The target was the nucleoside diphosphate kinase regulator from Paracoccus: MSKHMTNSRNRPGRQPKIILDQATVHRIESLGQRLYQSNPTLADRLFGELGRARLVSRDKLPANVVSLGRRVTYRDEATGEEKVVVLTSPEDADISQQRISVLTPIGVALLGLSEGAQFGWNDRTGATRSLTVLRVEAAEAVVI

The starting design was a 63-residue minibinder: SISYLSKAERRELRRILGPDFDKELDKFEKRLEEEFGEGATKEEYFKAFEKFLKEFLEIYLGR

The two are predicted to dock like this:
């Protein structure tokens, strides 16, 4: 009787496709090559998301999508806390300056999400964690 | 240096927390030195270090 729900017609994956331009995908793939050695679970998540991403030309990347060098306001749904960070390459990460490497659990969760989108994952205890993107803004000097 | 961590303590923390910890710790200590001008007291250092460590665990280890 309940099989109608399990047949979920035309449902995409459990999480929205991220949106990225091709140059950013190539950059992040290059940065993430060594991640398989240090954190294979995170690497699987990152490369899985990149492989299913909606690719757009650089000119068509929406301004409200999280990408390298953009400032992101997000809500951690487990705590209700709102945080403001800039998404960066690993070399430019700096916790004191709210610069978060894309090669971290939080960075992978945020990458390519639009304002209003949510990304969920399970932490090491099996508890479900999620983030909601509230705002995306340019942050000029960090990216160049 | 502003650090109140011994070389052995840093090495053990890097072993437990991974190589990214060393990199973030260096930046944390540089920023703390900039804030205090002449160096933090031990109490000031470890108060800031506890905050830094909690953020590192959340960001890098999902805790």
């Amino acid at each position: 009787m309940s099989k109608h729900m399990t047949n979920s017609r035309n449902r995409p994956g459990r999480q929205p496709k991220i949106i990225l331009d091709q140059a950013t995908v190539h950059r992040i793939e290059s940065l993430g090559q060594r991640l398989y050695q240090s954190n294979p679970t995170l690497a699987d998540r990152l490369f899985g998301e990149l492989g299913r991403a909606r690719l757009v030309s650089r000119d068509k990347l929406p301004a409200n999508v999280v990408s390298l060098g953009r400032r992101v306001t997000y809500r951690d749904e487990a705590t209700g806390e709102e945080k403001v960070v800039v998404l960066t390459s690993p070399e430019d990460a700096d916790i004191s300056q709210q610069r978060i490497s894309v090669l971290t659990p939080i960075g992978v969760a945020l990458l390519g999400l639009s304002e209003g989108a949510q990304f969920g994952w399970n932490d090491r205890t099996g508890a479900t964690r999620s983030l909601t993107v509230l705002r995306v803004e340019a942050a000029e000097a960090v990216v160049i | 240096s502003i650090s109140y961590l011994s070389k052995a303590e840093r090495r053990e923390l890097r072993r437990i927390l991974g190589p990214d910890f060393d990199k973030e710790l260096d930046k944390f200590e540089k920023r703390l030195e900039e804030e205090f001008g002449e160096g933090a007291t031990k109490e000031e250092y470890f108060k800031a270090f506890e905050k830094f460590l909690k953020e590192f665990l959340e960001i890098y280890l999902g805790r």

The site centered on a target loop running from A93 to Q97, with I100, T104, K83 and R124 nearby. The binder met it with helix 2 (E24, K27 and R31) and helix 3 (F52, E55, F56, E58, I59 and Y60). All structures and binding effects reported here were computed, not measured in a laboratory.

## Design 1: E24D and E55D

When E24D and E55D were put into the binder, predicted affinity fell sharply. Both glutamates had rested against target I95, and E24 had also touched A93 and hydrogen-bonded to the I95 backbone. Aspartate keeps the charge but is one carbon shorter, so it may have lacked the reach. No reliable pose emerged, and the parent sequence was kept.

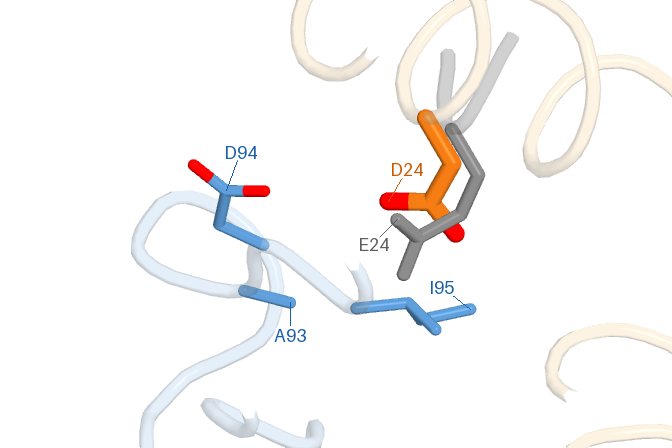
E24D near target A93, D94 and I95, with the old side chain in gray, the new one in orange and target residues in blue. Only one of the repeated predictions is pictured each time, with dashes for its possible hydrogen bonds; the text counts only contacts that most of the models share.

## Design 2: L61W and R63Y

L61W and R63Y were evaluated together, and the computed effect on binding was neutral. At the end of helix 3, W61 lay against target R124, which leucine had only grazed. Y63 removed a positive charge near that arginine but merely brushed target T125 and R129. These peripheral changes apparently added little, and neither was retained.

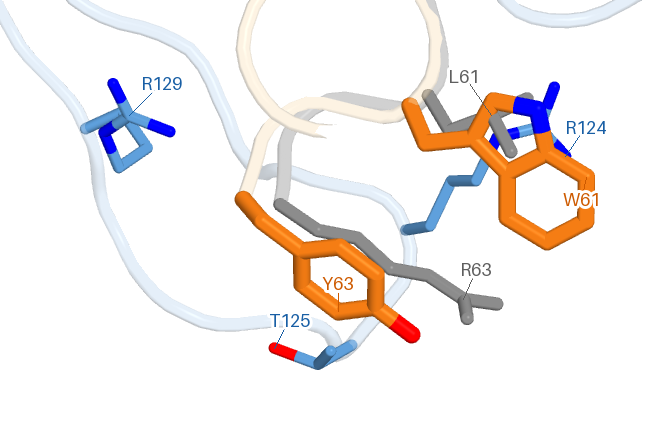
L61W and R63Y beside target R124, T125 and R129.

## Design 3: E24P and K27L

With E24P and K27L, the predicted result was a large loss of binding. K27 had hydrogen-bonded to the backbone of target E91 and A93, which a leucine side chain cannot do. Proline removed the carboxylate at position 24 and may also have distorted helix 2. The variant could not be placed with confidence.

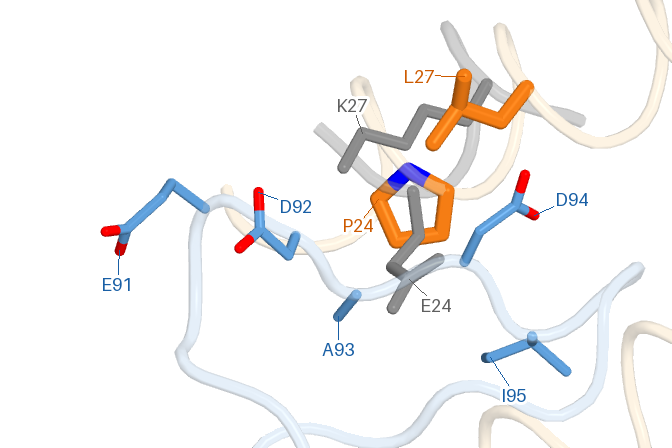
E24P and K27L along target residues E91 to I95.

## Design 4: E24K and E58W

Benchmarked against the parent sequence, the E24K and E58W variant ranked far lower for predicted binding. Both mutations eased possible repulsion, since E24 had sat near target D94, and E58 near D76 and E81. However, E24 had bonded to the target backbone and E58 had formed a salt bridge with target K83, interactions that perhaps mattered more. No dependable pose was found.

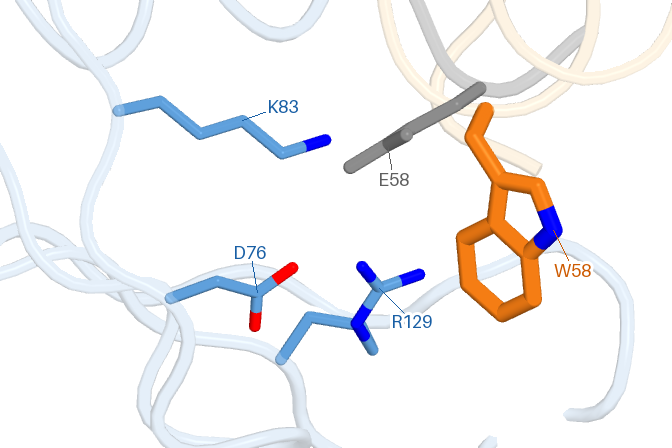
E58W, laid onto the earlier design's pose, near target D76, K83 and R129.

## Design 5: E35K and E55A

When E35K and E55A were introduced, predicted affinity rose. Position 35, in helix 2, made no lasting target contact before or after, and A55 only skimmed target I95, where glutamate had packed. The contacts did not explain the gain, although shedding negative charge may have suited this acidic site. This design became the parent sequence.

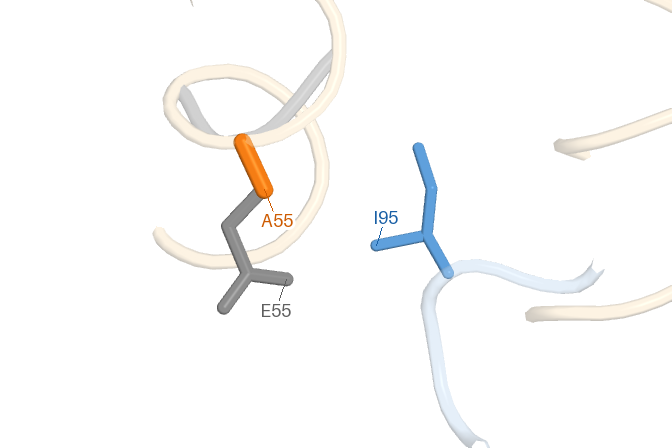
E55A next to target I95.

## Design 6: F52E and L61F

F52E and L61F were assessed as a pair, and the prediction was strongly unfavorable. F52 had packed against target I95, and a carboxylate is a poor partner for that hydrocarbon side chain. L61 had bonded to target R124 through its backbone, which phenylalanine could in principle still do. F52E was thus the likelier cause, though no trustworthy pose was available.

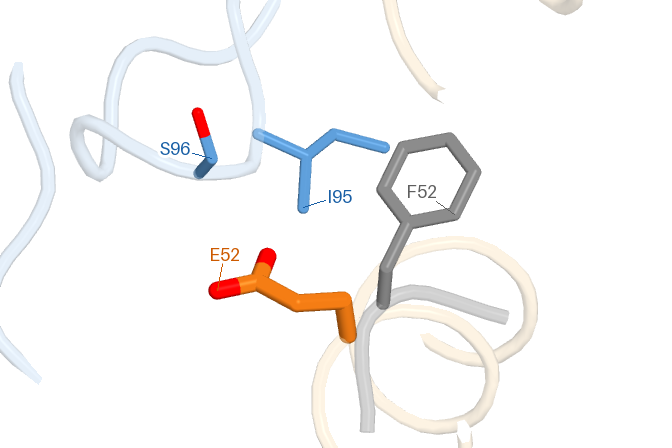
F52E beside target I95 and S96.

## Design 7: R31E and I59M

Taking on R31E and I59M cost the binder much of its predicted binding. R31 had formed a salt bridge with target D94 and lain against S96 and Q97, so glutamate would turn attraction into repulsion. I59 had nestled among target I95, I100 and T104, where the longer, more flexible methionine may have fitted poorly. The pose was uncertain.

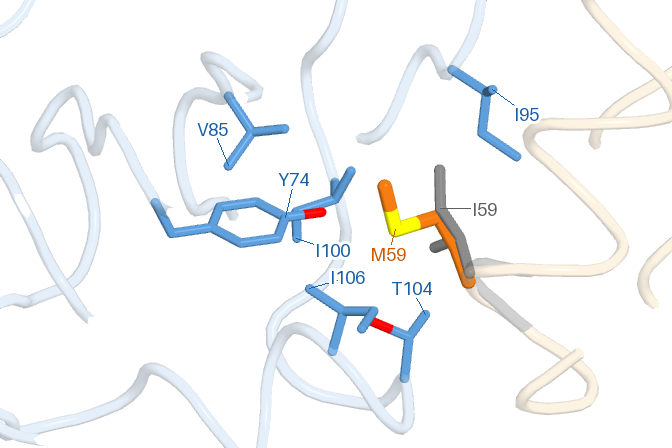
I59M among target I95, I100, T104 and I106.

## Design 8: E24D and L61E

Compared with the parent sequence, the E24D and L61E variant ranked much lower for computed binding. D24 still touched target I95 but lost the hydrogen bond to its backbone and the contact with A93. E61 packed against target P105 and D123 and hydrogen-bonded to W121 and the R124 backbone. These additions may have failed to offset the loss at position 24, or the acid beside D123 was itself costly.

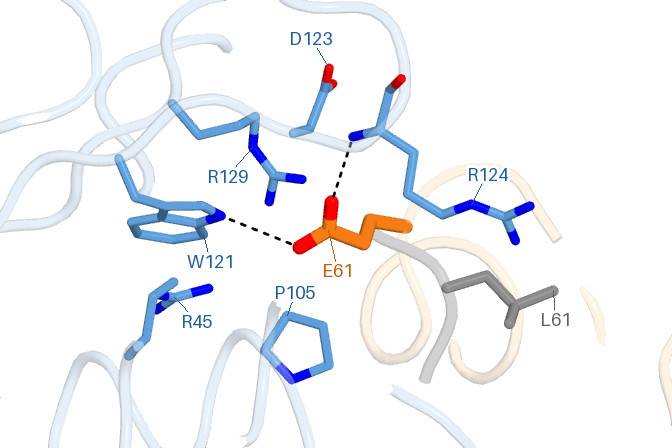
L61E near target P105, W121, D123 and R124.

## Design 9: K23N and Y60K

When K23N and Y60K were put in, predicted affinity dropped steeply. K23, in helix 2, had made no persistent target contact, whereas the Y60 ring had rested on target T104. Replacing that broad surface with a flexible, charged chain was the more plausible cause, but the model gave no reliable pose.

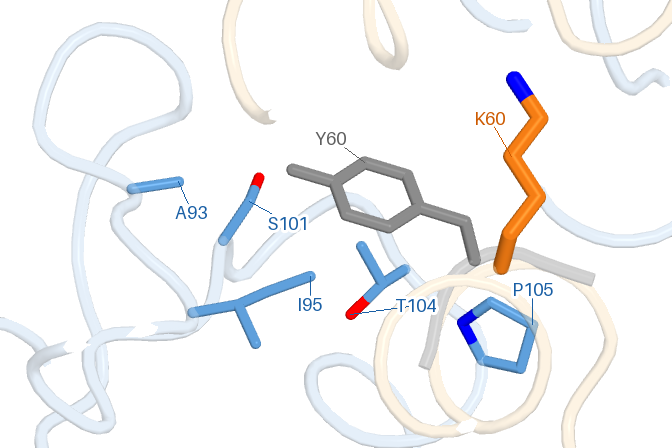
Y60K, laid onto the earlier design's pose, near target I95, T104 and P105.

## Design 10: K23Y and R63E

K23Y and R63E were evaluated jointly, and the predicted effect on binding was favorable. Y23 packed against target A93 and hydrogen-bonded to the E91 and A93 backbone, taking over contacts from binder E24 and K27. Its ring and hydroxyl appeared well suited to this exposed backbone. E63, like the arginine before it, only grazed target R129, though its charge better matched that neighbor. Both mutations were carried forward.

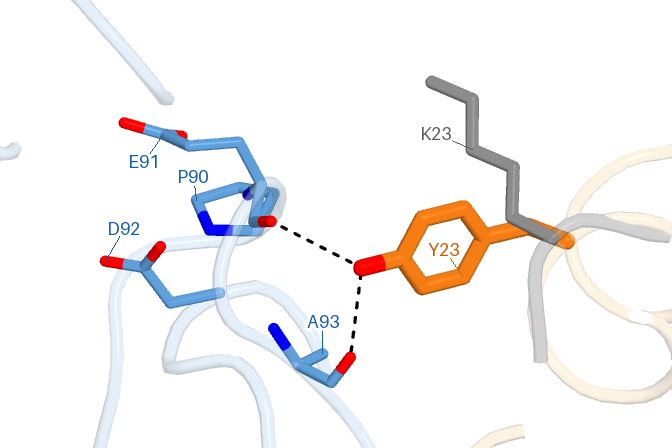
K23Y alongside target P90, E91, D92 and A93.

## Design 11: E24V and R31N

With E24V and R31N, the modelled result was a severe loss of binding. V24 still packed against target I95 but could not hydrogen-bond to its backbone, and N31 replaced the salt bridge to target D94 with an ordinary hydrogen bond. Binder Y23 also lost hold of A93 as K27 regained its backbone bonds. Weaker polar anchoring probably let helix 2 shift.

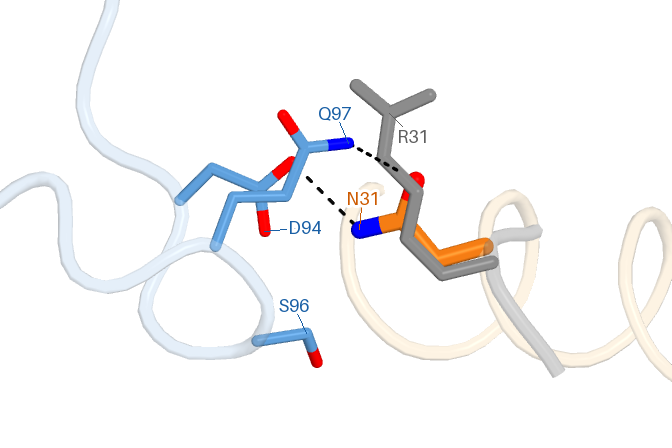
R31N facing target D94, S96 and Q97.

## Design 12: Y23K and F56L

Set against the parent sequence, the Y23K and F56L variant ranked far lower for predicted binding. K23 gave up the tyrosine's contacts with target E91 and A93 and lay near the like-charged target R34. L56 still touched target I95, but binder F52 no longer did. A new salt bridge from binder D20 to R34 apparently could not make up for the two lost rings.

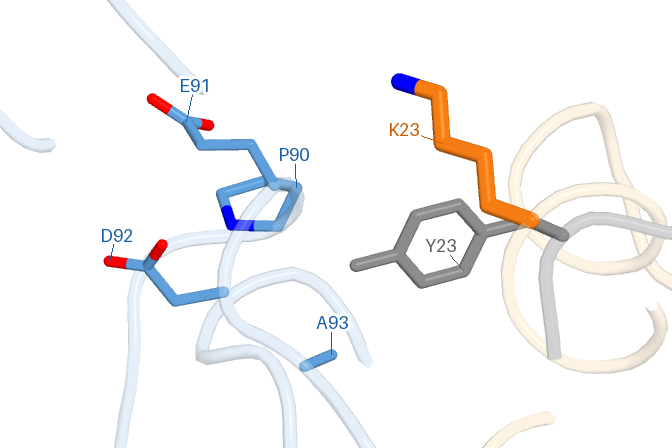
Y23K near target P90, E91, D92 and A93.

## Design 13: I59D and L61N

When I59D and L61N were introduced, predicted affinity fell heavily. L61 had only brushed target P105 and R124, but I59 had been tucked against target I95, I100 and T104. Burying an aspartate in that largely nonpolar patch would be costly and was the probable cause. No confident placement was obtained.

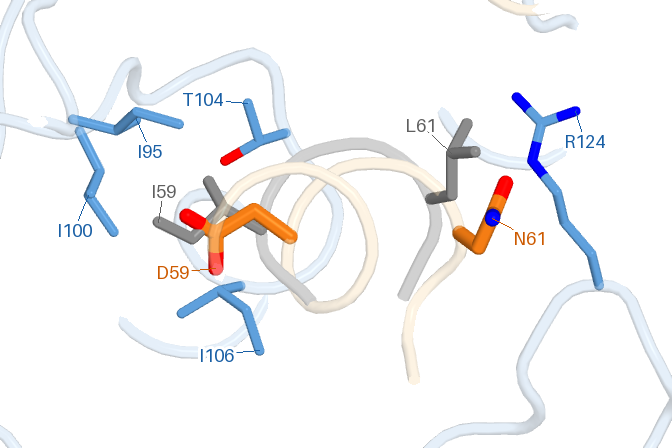
I59D and L61N, laid onto the earlier design's pose, near target I95, I100, T104 and R124.

## Design 14: F52Y and L61R

F52Y and L61R were tested together, and the computed verdict was strongly unfavorable. Y52 packed against target I95 as phenylalanine had, but brought a hydroxyl to a nonpolar contact. R61 pressed a positive charge against target R124. Either could have been responsible, despite small contact gains along helix 2.

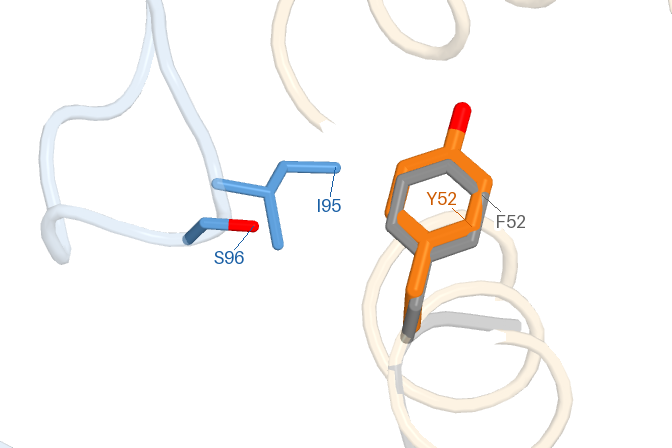
F52Y beside target I95 and S96.

## Design 15: K27W and E38K

With K27W and E38K, the predicted result was an improvement in binding. W27 lay against target D94 as lysine had, perhaps offering a broader, more rigid surface now that Y23 supplied the backbone bonds. K38, in a loop, made no steady contact but again reduced the binder's negative charge. Binder R31 gained contact with target S96, and the G62 backbone switched its hydrogen bond from target R129 to W121. This design became the parent sequence.

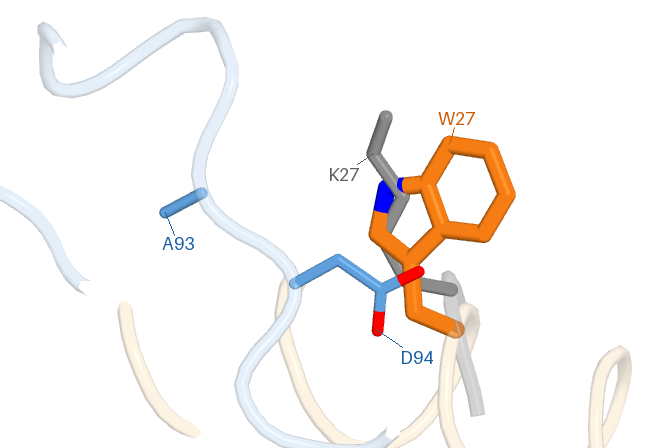
K27W next to target A93 and D94.

## Design 16: A55W and Y60S

Benchmarked against the parent sequence, the A55W and Y60S variant ranked far lower for modelled binding. Tryptophan may have crowded the space where alanine just reached target I95, while serine removed the ring that had covered target T104. No reliable pose was available to distinguish these explanations.

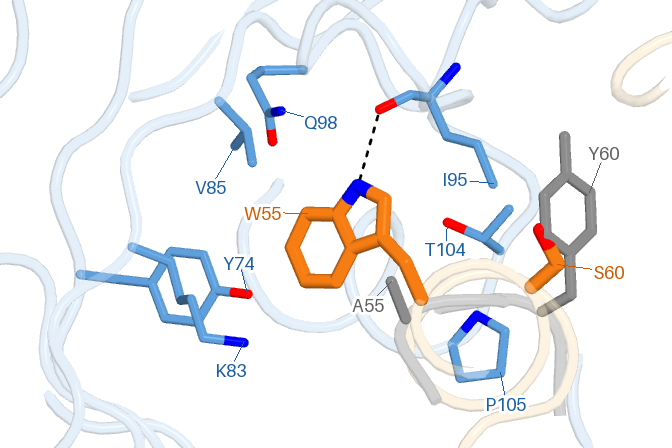
A55W and Y60S near target K83, V85, I95 and T104.

## The final design and the target's preferences

Design 15 was the best overall, carrying K23Y, K27W, E35K, E38K, E55A and R63E: SISYLSKAERRELRRILGPDFDYELDWFEKRLEEKFGKGATKEEYFKAFEKFLKAFLEIYLGE

It ranked far above the start for predicted binding, with a confidently modelled interface in which binder E63 formed a salt bridge with target R124.

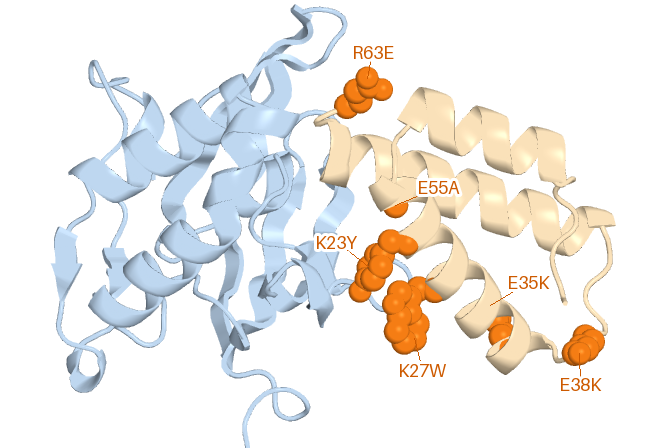
The final complex, with the target in pale blue, the binder in pale orange and side chains that differ from the start as orange spheres.

Because mutations came in pairs, individual preferences remained inferences. The predictions favored enclosing target I95 with nonpolar side chains from binder F52, F56 and I59, with Y60 covering target T104 and a small alanine at position 55. Along the target loop, they favored Y23 and E24 for backbone hydrogen bonds, W27 for packing and R31 for pairing with D94. Binder E58 and E63 complemented target K83 and R124, and lysines suited the noncontacting positions 35 and 38.

The predictions argued against replacing E24, as every variant that did so fared far worse. They also disfavored removing the positive charge at position 31, placing acids at 52 or 59, and giving up the rings at 23, 56 or 60. Extra contacts from position 61 brought no predicted benefit.